Target, Staphylococcus protein VraC: MQYSSTDGTENKVVRFQSSCVASYKKLFDITQYDNDEVPPLYCAKLWGQFELFQQFRHSTITLSKTNIEQIAKLKVNEDYIAQMTMLSCKIIKQYKRYQFLLEIYKNNSKCISINQTFIKKVENDTNN

Starting nanobody, numbered sequentially along the chain: QVKLEESGGGLVQAGGSLRLSCAASGSTSIIAYMGWFRQAPGKEREFVADINLDGGILYYADSVKGRFTIYRDNYKNTVYLQMNSLKPEDTAVYYCNALVLFYWQNYWGQGTQVTVSS

Backbone model:
Amino acid sequence: MQYSSTDGTENKVVRFQSSCVASYKKLFDITQYDNDEVPPLYCAKLWGQFELFQQFRHSTITLSKTNIEQIAKLKVNEDYIAQMTMLSCKIIKQYKRYQFLLEIYKNNSKCISINQTFIKKVENDTNN
Amino acid sequence: QVKLEESGGGLVQAGGSLRLSCAASGSTSIIAYMGWFRQAPGKEREFVADINLDGGILYYADSVKGRFTIYRDNYKNTVYLQMNSLKPEDTAVYYCNALVLFYWQNYWGQGTQVTVSS
Repeated sequence: MQYSSTDGTENKVVRFQSSCVASYKKLFDITQYDNDEVPPLYCAKLWGQFELFQQFRHSTITLSKTNIEQIAKLKVNEDYIAQMTMLSCKIIKQYKRYQFLLEIYKNNSKCISINQTFIKKVENDTNN
Repeated sequence: QVKLEESGGGLVQAGGSLRLSCAASGSTSIIAYMGWFRQAPGKEREFVADINLDGGILYYADSVKGRFTIYRDNYKNTVYLQMNSLKPEDTAVYYCNALVLFYWQNYWGQGTQVTVSS
């Protein structure tokens, strides 16, 4: 799959399998959603499917902030477009700050937006 | 909670091989990644290899590509690191890592020492 390196955006077709979502709900005792509804935090699983995120995950980093905006319910067994964008990578004092945006679309309409901010201490952080 | 137990470390001569094992227990169905990091004395912990448990995607640090192989037991929550053509620079404590994406939680094993003598 071709990814745009100039804007750091990656798109994928995703589908939330009802059995997987049901298992998640049972494991975490989540009862406030309809049987066919995907809890918003379940979308965190999608981060592992994006190549944009894969290399980032190999650094020792800390999640510092999560903002969720949900506009429409997500349903199991339906196709969505998931878009991941690296919004920024900046150095602030002795820390490097990364912002990633995950957006889920149905028929070109945004259903959910999840912005996560990670930080990493800026020292010699590579392989030795 | 997730618990990780490493085994398989030891002393080996340069050019030799070792296989590390990491068994996960507890709430293992929520683990998105399992893999290995290592830390040599006086150095930062560094990534070695991991596997995405949903899609089977493998990733390796450049320093170990072609020498190390990560794989999973299909019937257990166990991940292995086959280390071939070992070099003295591979000497480190090797830590198993599991990442749960739902809460961005890393779990670490106790570490297993690998020592490669010249």

All structures and binding effects reported here are computed predictions, and none is a measurement.

## Candidate 1: Phe102

The binder takes leucine in place of Phe102, a CDR3 residue resting against target Tyr24, Phe28, Tyr42 and Lys45. Predicted target engagement falls relative to the parent, here the starting design, which stays. No reliable binding mode emerges. Leucine probably fills this aromatic site less well than a flat ring.

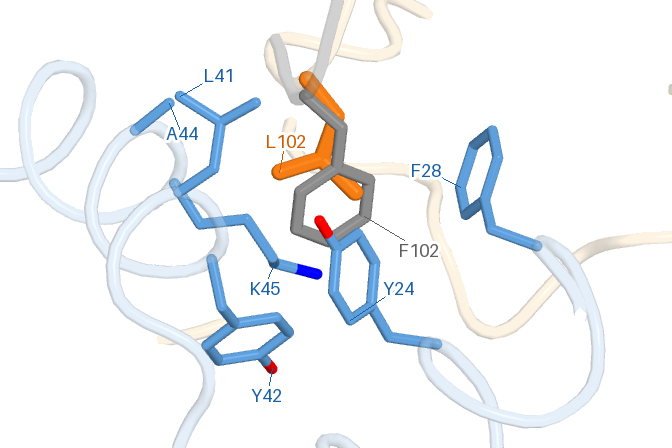
Leucine (orange) in place of Phe102 (gray), with target Tyr24, Phe28, Tyr42 and Lys45 among the residues in blue. Only one of the repeated predictions is pictured each time, with dashes for its possible hydrogen bonds; the text follows the consensus of the predictions, so the two can differ.

## Candidate 2: Trp104

Asparagine goes in place of Trp104, whose CDR3 side chain contacts target Phe53, Ile61, Leu63 and Phe118. This variant is a weaker predicted binder and is dropped. Its placement is uncertain, but a small polar amide seems poorly suited to so oily a patch.

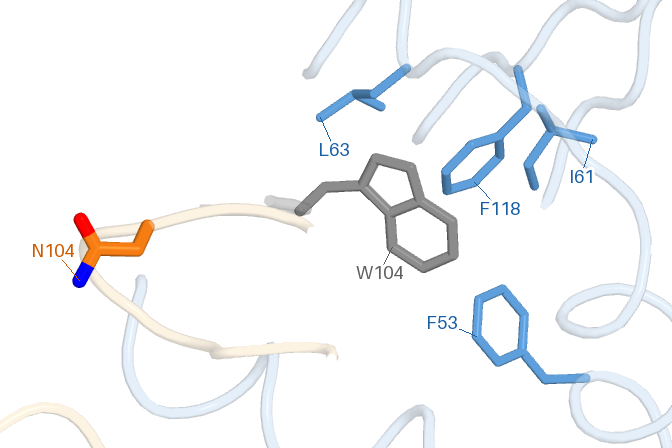
Asparagine in place of Trp104, overlaid on the parent's pose, with target Phe53, Ile61, Leu63 and Phe118.

## Candidate 3: Ile30

CDR1 receives serine in place of Ile30, which leans on target Leu27 and Phe28. The swap impairs predicted binding, so the parent stands. The complex cannot be modelled with confidence. Serine likely offers too little nonpolar surface to cover these two helical residues.

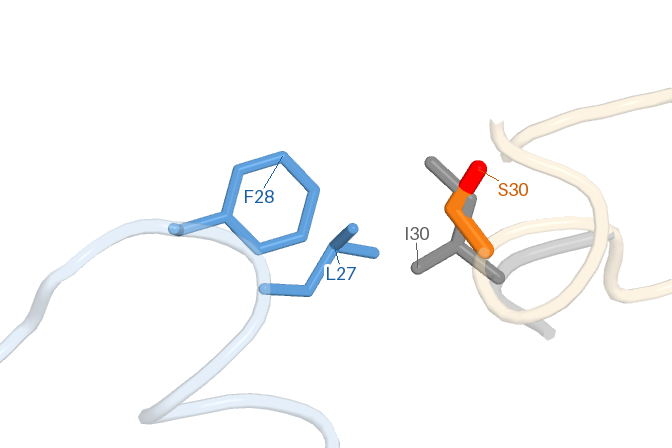
Serine in place of Ile30, with target Leu27 and Phe28.

## Candidate 4: Trp104

Next is phenylalanine in place of Trp104, against target Phe53, Ile61, Leu63 and Phe118. Predicted binding improves, and this candidate becomes the parent. Phe104 keeps the same partners, while binder framework residue Phe37 now reaches target His58. The smaller ring may preserve hydrophobic packing while letting the nanobody settle more comfortably.

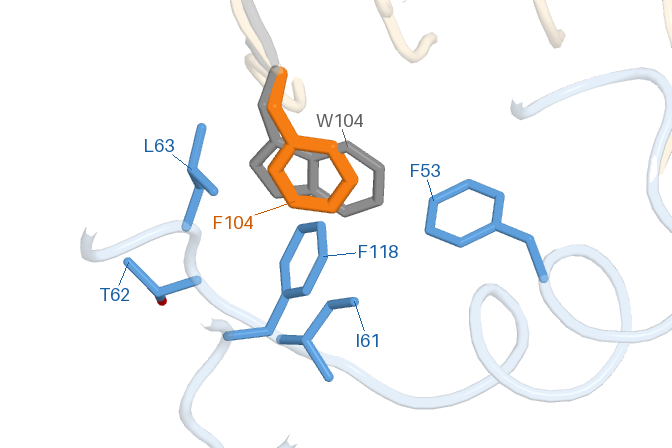
Phenylalanine in place of Trp104, with target Phe53, Ile61, Leu63 and Phe118.

## Candidate 5: Tyr33 and Gly55

Two swaps come together: phenylalanine in place of Tyr33 in CDR1, and threonine in place of Gly55 in CDR2. Tyr33 lies against target Gly48, Gln54 and Arg57, hydrogen bonding to Gln54 and the Gly48 backbone. Gly55 has no lasting partner.

What the pair does is boost predicted binding, and both swaps carry forward. Phe33 keeps the packing without the hydrogen bonds, and Thr55 makes no consistent contact. The contacts do not explain the gain, and this comparison cannot assign it to either swap.

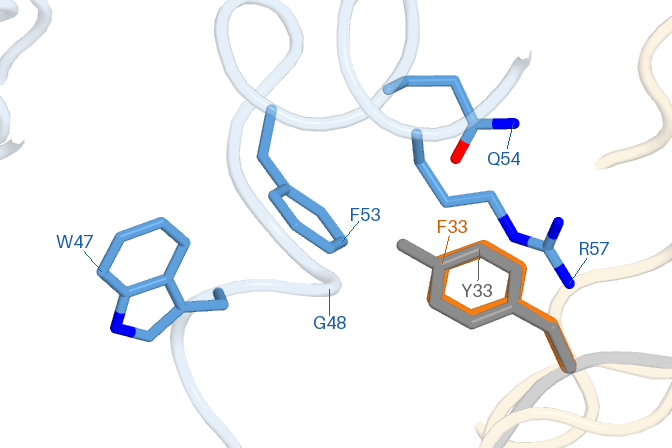
Phenylalanine in place of Tyr33, with target Gly48, Gln54 and Arg57.

## Candidate 6: Tyr103

CDR3 takes phenylalanine in place of Tyr103, which touches target Phe28. Predicted engagement is comparable to that of the parent, which is retained. The ring still meets Phe28, suggesting that the hydroxyl is dispensable. Meanwhile, target His58 gains a hydrogen bond from binder Asp50 and loses contact with binder Phe37.

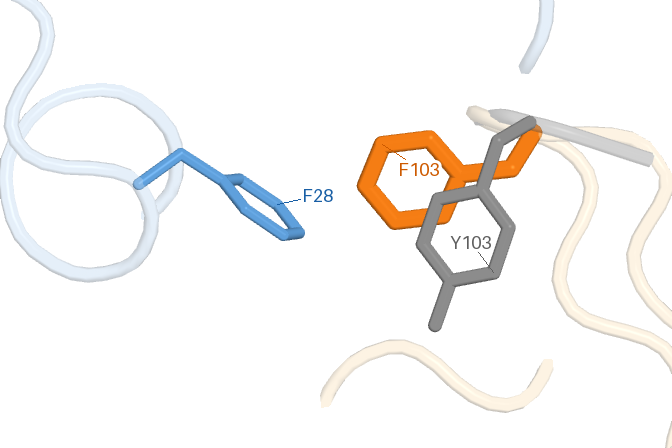
Phenylalanine in place of Tyr103, with target Phe28.

## Candidate 7: Leu99 and Phe102

This candidate has isoleucine in place of Leu99 and aspartate in place of Phe102, both in CDR3. Leu99 contacts target Phe53 and Arg57, and Phe102 contacts target Tyr24, Phe28, Tyr42 and Lys45. The variant is a much weaker predicted binder and is discarded. It finds no dependable orientation. A charge among aromatic rings could be costly, as could branching near the backbone at 99, but the two effects are entangled.

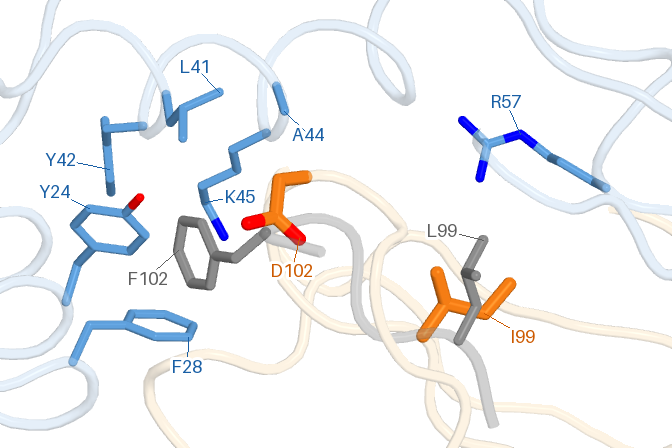
Isoleucine in place of Leu99 and aspartate in place of Phe102, with target Tyr24, Phe28, Tyr42, Lys45 and Arg57.

## Candidate 8: Asp54

CDR2 gets threonine in place of Asp54, which forms a salt bridge with target Lys45. The swap weakens predicted binding and is not kept. Thr54 only grazes the lysine, so the lost charge pairing is the likely cause.

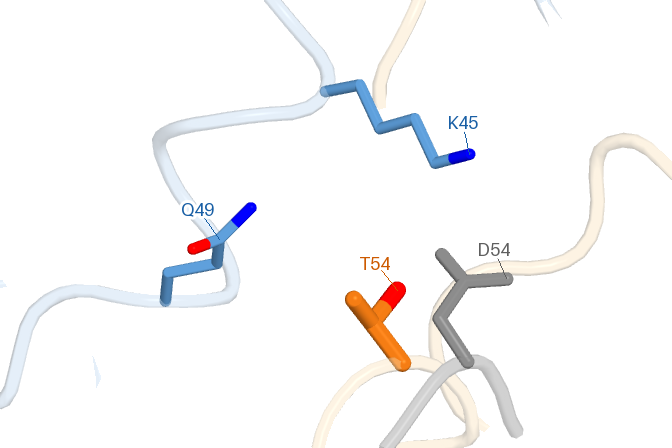
Threonine in place of Asp54, with target Lys45 and Gln49.

## Candidate 9: Phe104

The swap is tyrosine in place of Phe104, which in the current parent sits against target Phe53, Leu63 and Phe118. Predicted binding remains comparable, and phenylalanine stays. Tyr104 holds those contacts and also touches target Ile61. The site appears to accept a hydroxyl on a single ring without rewarding it.

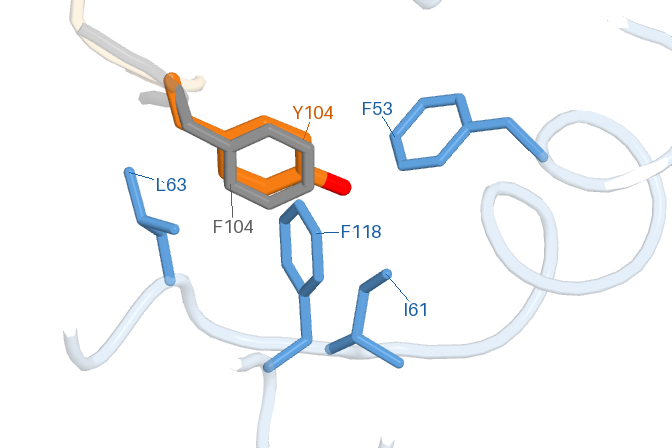
Tyrosine in place of Phe104, with target Phe53, Ile61, Leu63 and Phe118.

## Candidate 10: Ser29

Methionine goes in place of Ser29, a CDR1 residue that just brushes target Leu27. This leaves predicted binding about as it was, and the parent is unchanged. Met29 skims target Ser23 instead, so the position probably lies too near the rim to matter much.

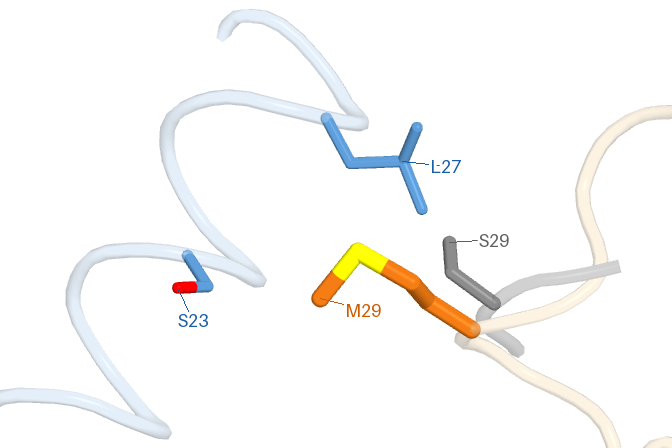
Methionine in place of Ser29, with target Ser23 and Leu27.

## Candidate 11: Phe33 and Leu99

The binder takes tryptophan in place of Phe33 and valine in place of Leu99. Phe33 covers target Gly48, Gln54 and Arg57, while Leu99 meets target Phe53 and Arg57. Predicted engagement drops sharply, and neither swap is kept. No trustworthy complex results. Tryptophan may crowd the helical surface, or valine may fall short of it, and the pair cannot show which.

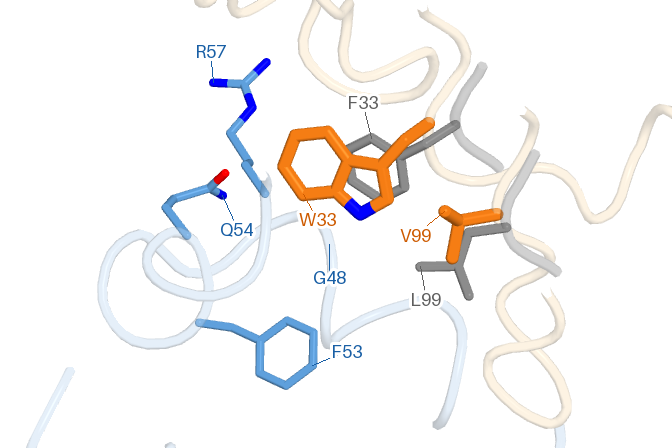
Tryptophan in place of Phe33 and valine in place of Leu99, with target Gly48, Phe53, Gln54 and Arg57.

## Candidate 12: Phe33

Tyrosine returns in place of Phe33, against target Gly48, Gln54 and Arg57, with binder Thr55 still present. The variant is about level with the parent in predicted binding, so Phe33 remains. The hydrogen bonds to target Gln54 and the Gly48 backbone reappear, perhaps only repaying the water that the hydroxyl sheds. Since either ring serves, Thr55 may account for the gain in candidate 5, possibly by shaping CDR2.

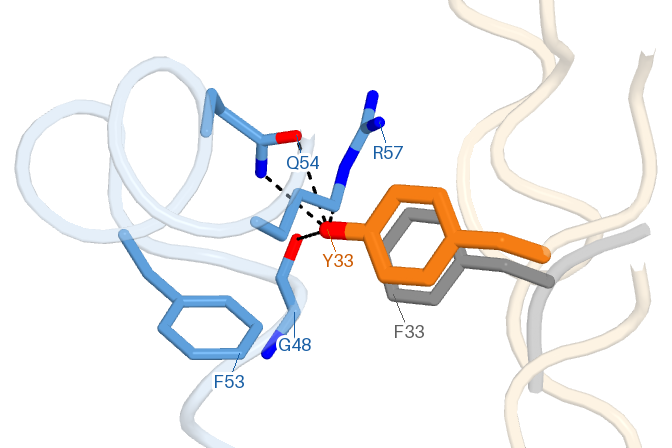
Tyrosine in place of Phe33, with target Gly48, Phe53, Gln54 and Arg57.

## Candidate 13: Ile30

CDR1 takes phenylalanine in place of Ile30, beside target Leu27 and Phe28. The swap impairs predicted binding and is set aside. Phe30 keeps both partners and adds target Tyr24. Binder Phe33 and Asp50 gain packing with target Phe53 and Arg57, respectively, but binder Tyr59 leaves target His58. The larger ring may shift the nanobody into a poorer overall fit despite the added contacts.

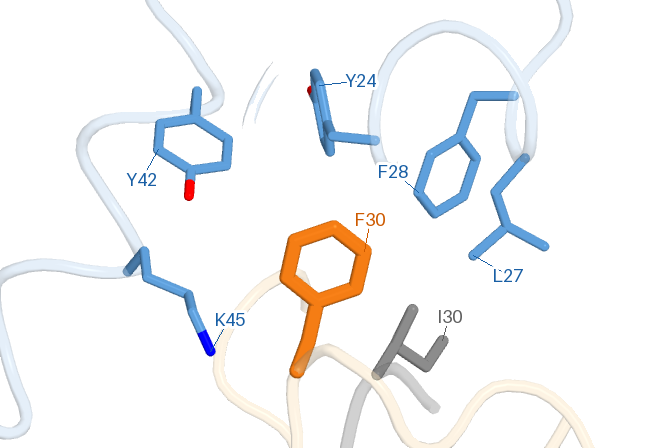
Phenylalanine in place of Ile30, with target Tyr24, Leu27 and Phe28.

## Candidate 14: Leu101

Tyrosine goes in place of Leu101, a CDR3 residue nestled against target Lys45, Trp47 and Phe53. Predicted binding deteriorates, and leucine stays. Tyr101 retains only Lys45, suggesting that its long, rigid ring cannot tuck in beside the target's aromatics.

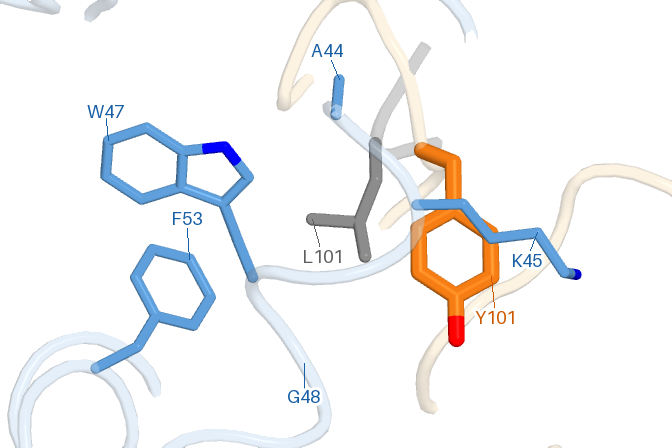
Tyrosine in place of Leu101, with target Lys45, Trp47 and Phe53.

## Candidate 15: Asp50

CDR2 receives asparagine in place of Asp50, which hydrogen bonds to target Gln54 and forms a salt bridge with target Arg57. This reduces predicted binding, so the parent holds. Asn50 merely rests against Arg57, and binder Tyr59 loses target His58. The two side chains are similar in size, which points to the charge as the useful feature.

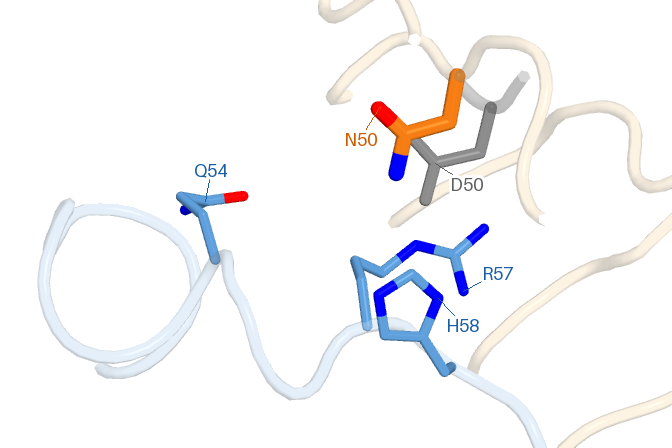
Asparagine in place of Asp50, with target Gln54, Arg57 and His58.

## Candidate 16: Phe102

Aspartate in place of Phe102 now comes alone, at the site formed by target Tyr24, Phe28, Tyr42 and Lys45. Predicted engagement is far below the parent's, and the swap is dropped. The binder has no well-defined placement. Nearby Lys45 apparently cannot compensate for exchanging a ring for a charge. This swap suffices to explain candidate 7, leaving the effect of Ile99 unknown.

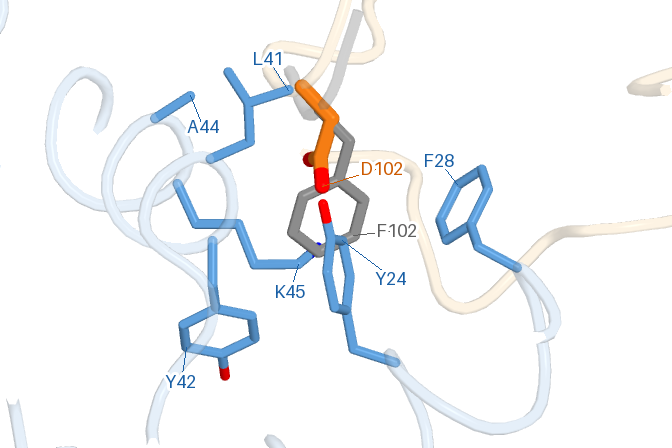
Aspartate in place of Phe102, with target Tyr24, Phe28, Tyr42 and Lys45.

## Candidate 17: Leu99

CDR3 takes tyrosine in place of Leu99, next to target Phe53 and Arg57. This variant is a stronger predicted binder and becomes the parent. Tyr99 keeps both partners, and its ring plausibly suits an aromatic neighbor and arginine's flat, charged end.

Adjustments elsewhere may contribute. Binder Phe37 reaches target Thr60, and binder Asp50 and Tyr59 hydrogen bond to target His58 and Glu51, respectively. Binder Leu101 loses target Phe53.

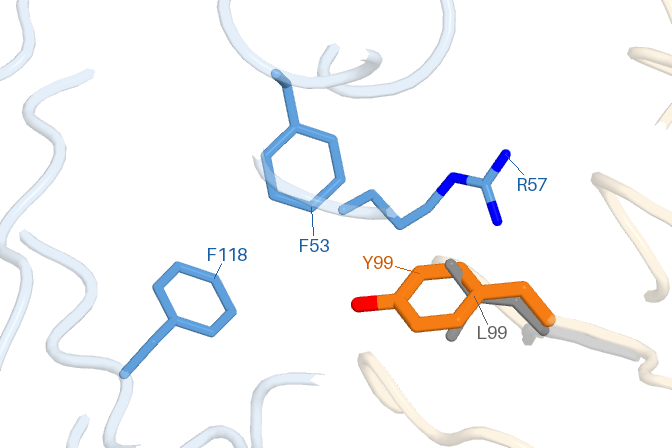
Tyrosine in place of Leu99, with target Phe53, Arg57 and Phe118.

## Candidate 18: Ala32

CDR1 gets aspartate in place of Ala32, which has no regular contact with the target. The swap improves predicted binding and is kept. Asp32 forms a salt bridge with target Lys45, already paired with binder Asp54. That attraction likely outweighs the loss of a hydrogen bond between binder Asn52 and the target's Gly48 backbone.

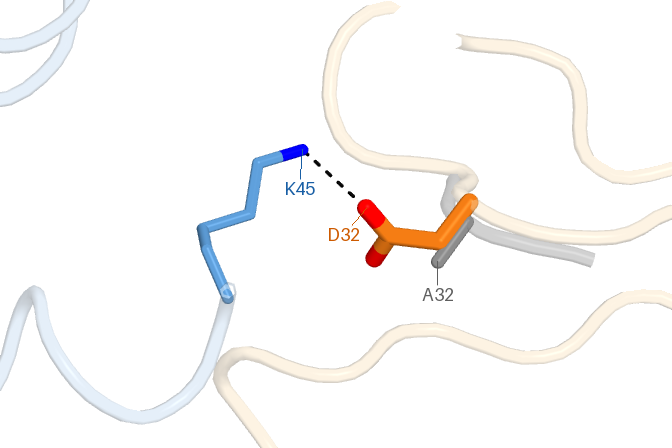
Aspartate in place of Ala32, with target Lys45.

## The resulting design

Candidate 18 is the best overall, combining the Asp32, Phe33, Thr55, Tyr99 and Phe104 swaps. Its predicted binding is far better than the starting design's, and its interface is modelled with moderate confidence.

Final sequence: QVKLEESGGGLVQAGGSLRLSCAASGSTSIIDFMGWFRQAPGKEREFVADINLDTGILYYADSVKGRFTIYRDNYKNTVYLQMNSLKPEDTAVYYCNAYVLFYFQNYWGQGTQVTVSS

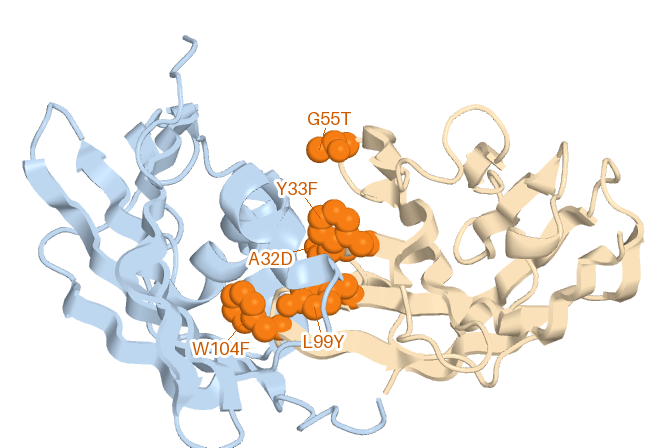
The whole final complex, with the target pale blue, the binder pale orange and side chains that differ from the start as orange spheres.

## What VraC wants from a binder

The predictions favor aromatic anchors in CDR3. Binder position 102 needs phenylalanine against target Tyr24, Phe28, Tyr42 and Lys45. Position 104 prefers phenylalanine or tyrosine on the patch around target Phe53, Leu63 and Phe118, and position 99 prefers tyrosine beside target Phe53 and Arg57. Either ring serves at binder positions 33 and 103, while isoleucine at 30 and leucine at 101 fare better than the alternatives tried.

They also favor acids facing the target's basic residues: binder Asp32 and Asp54 at Lys45, and binder Asp50 at Arg57. Binder Thr55 is worth retaining, though its role is unclear.

The predictions argue against small polar residues at 30 and 104, the larger rings tried at 30 and 101, neutralizing 50 or 54, and pairing tryptophan at 33 with valine at 99. They also disfavor giving up the ring at 102, above all for aspartate.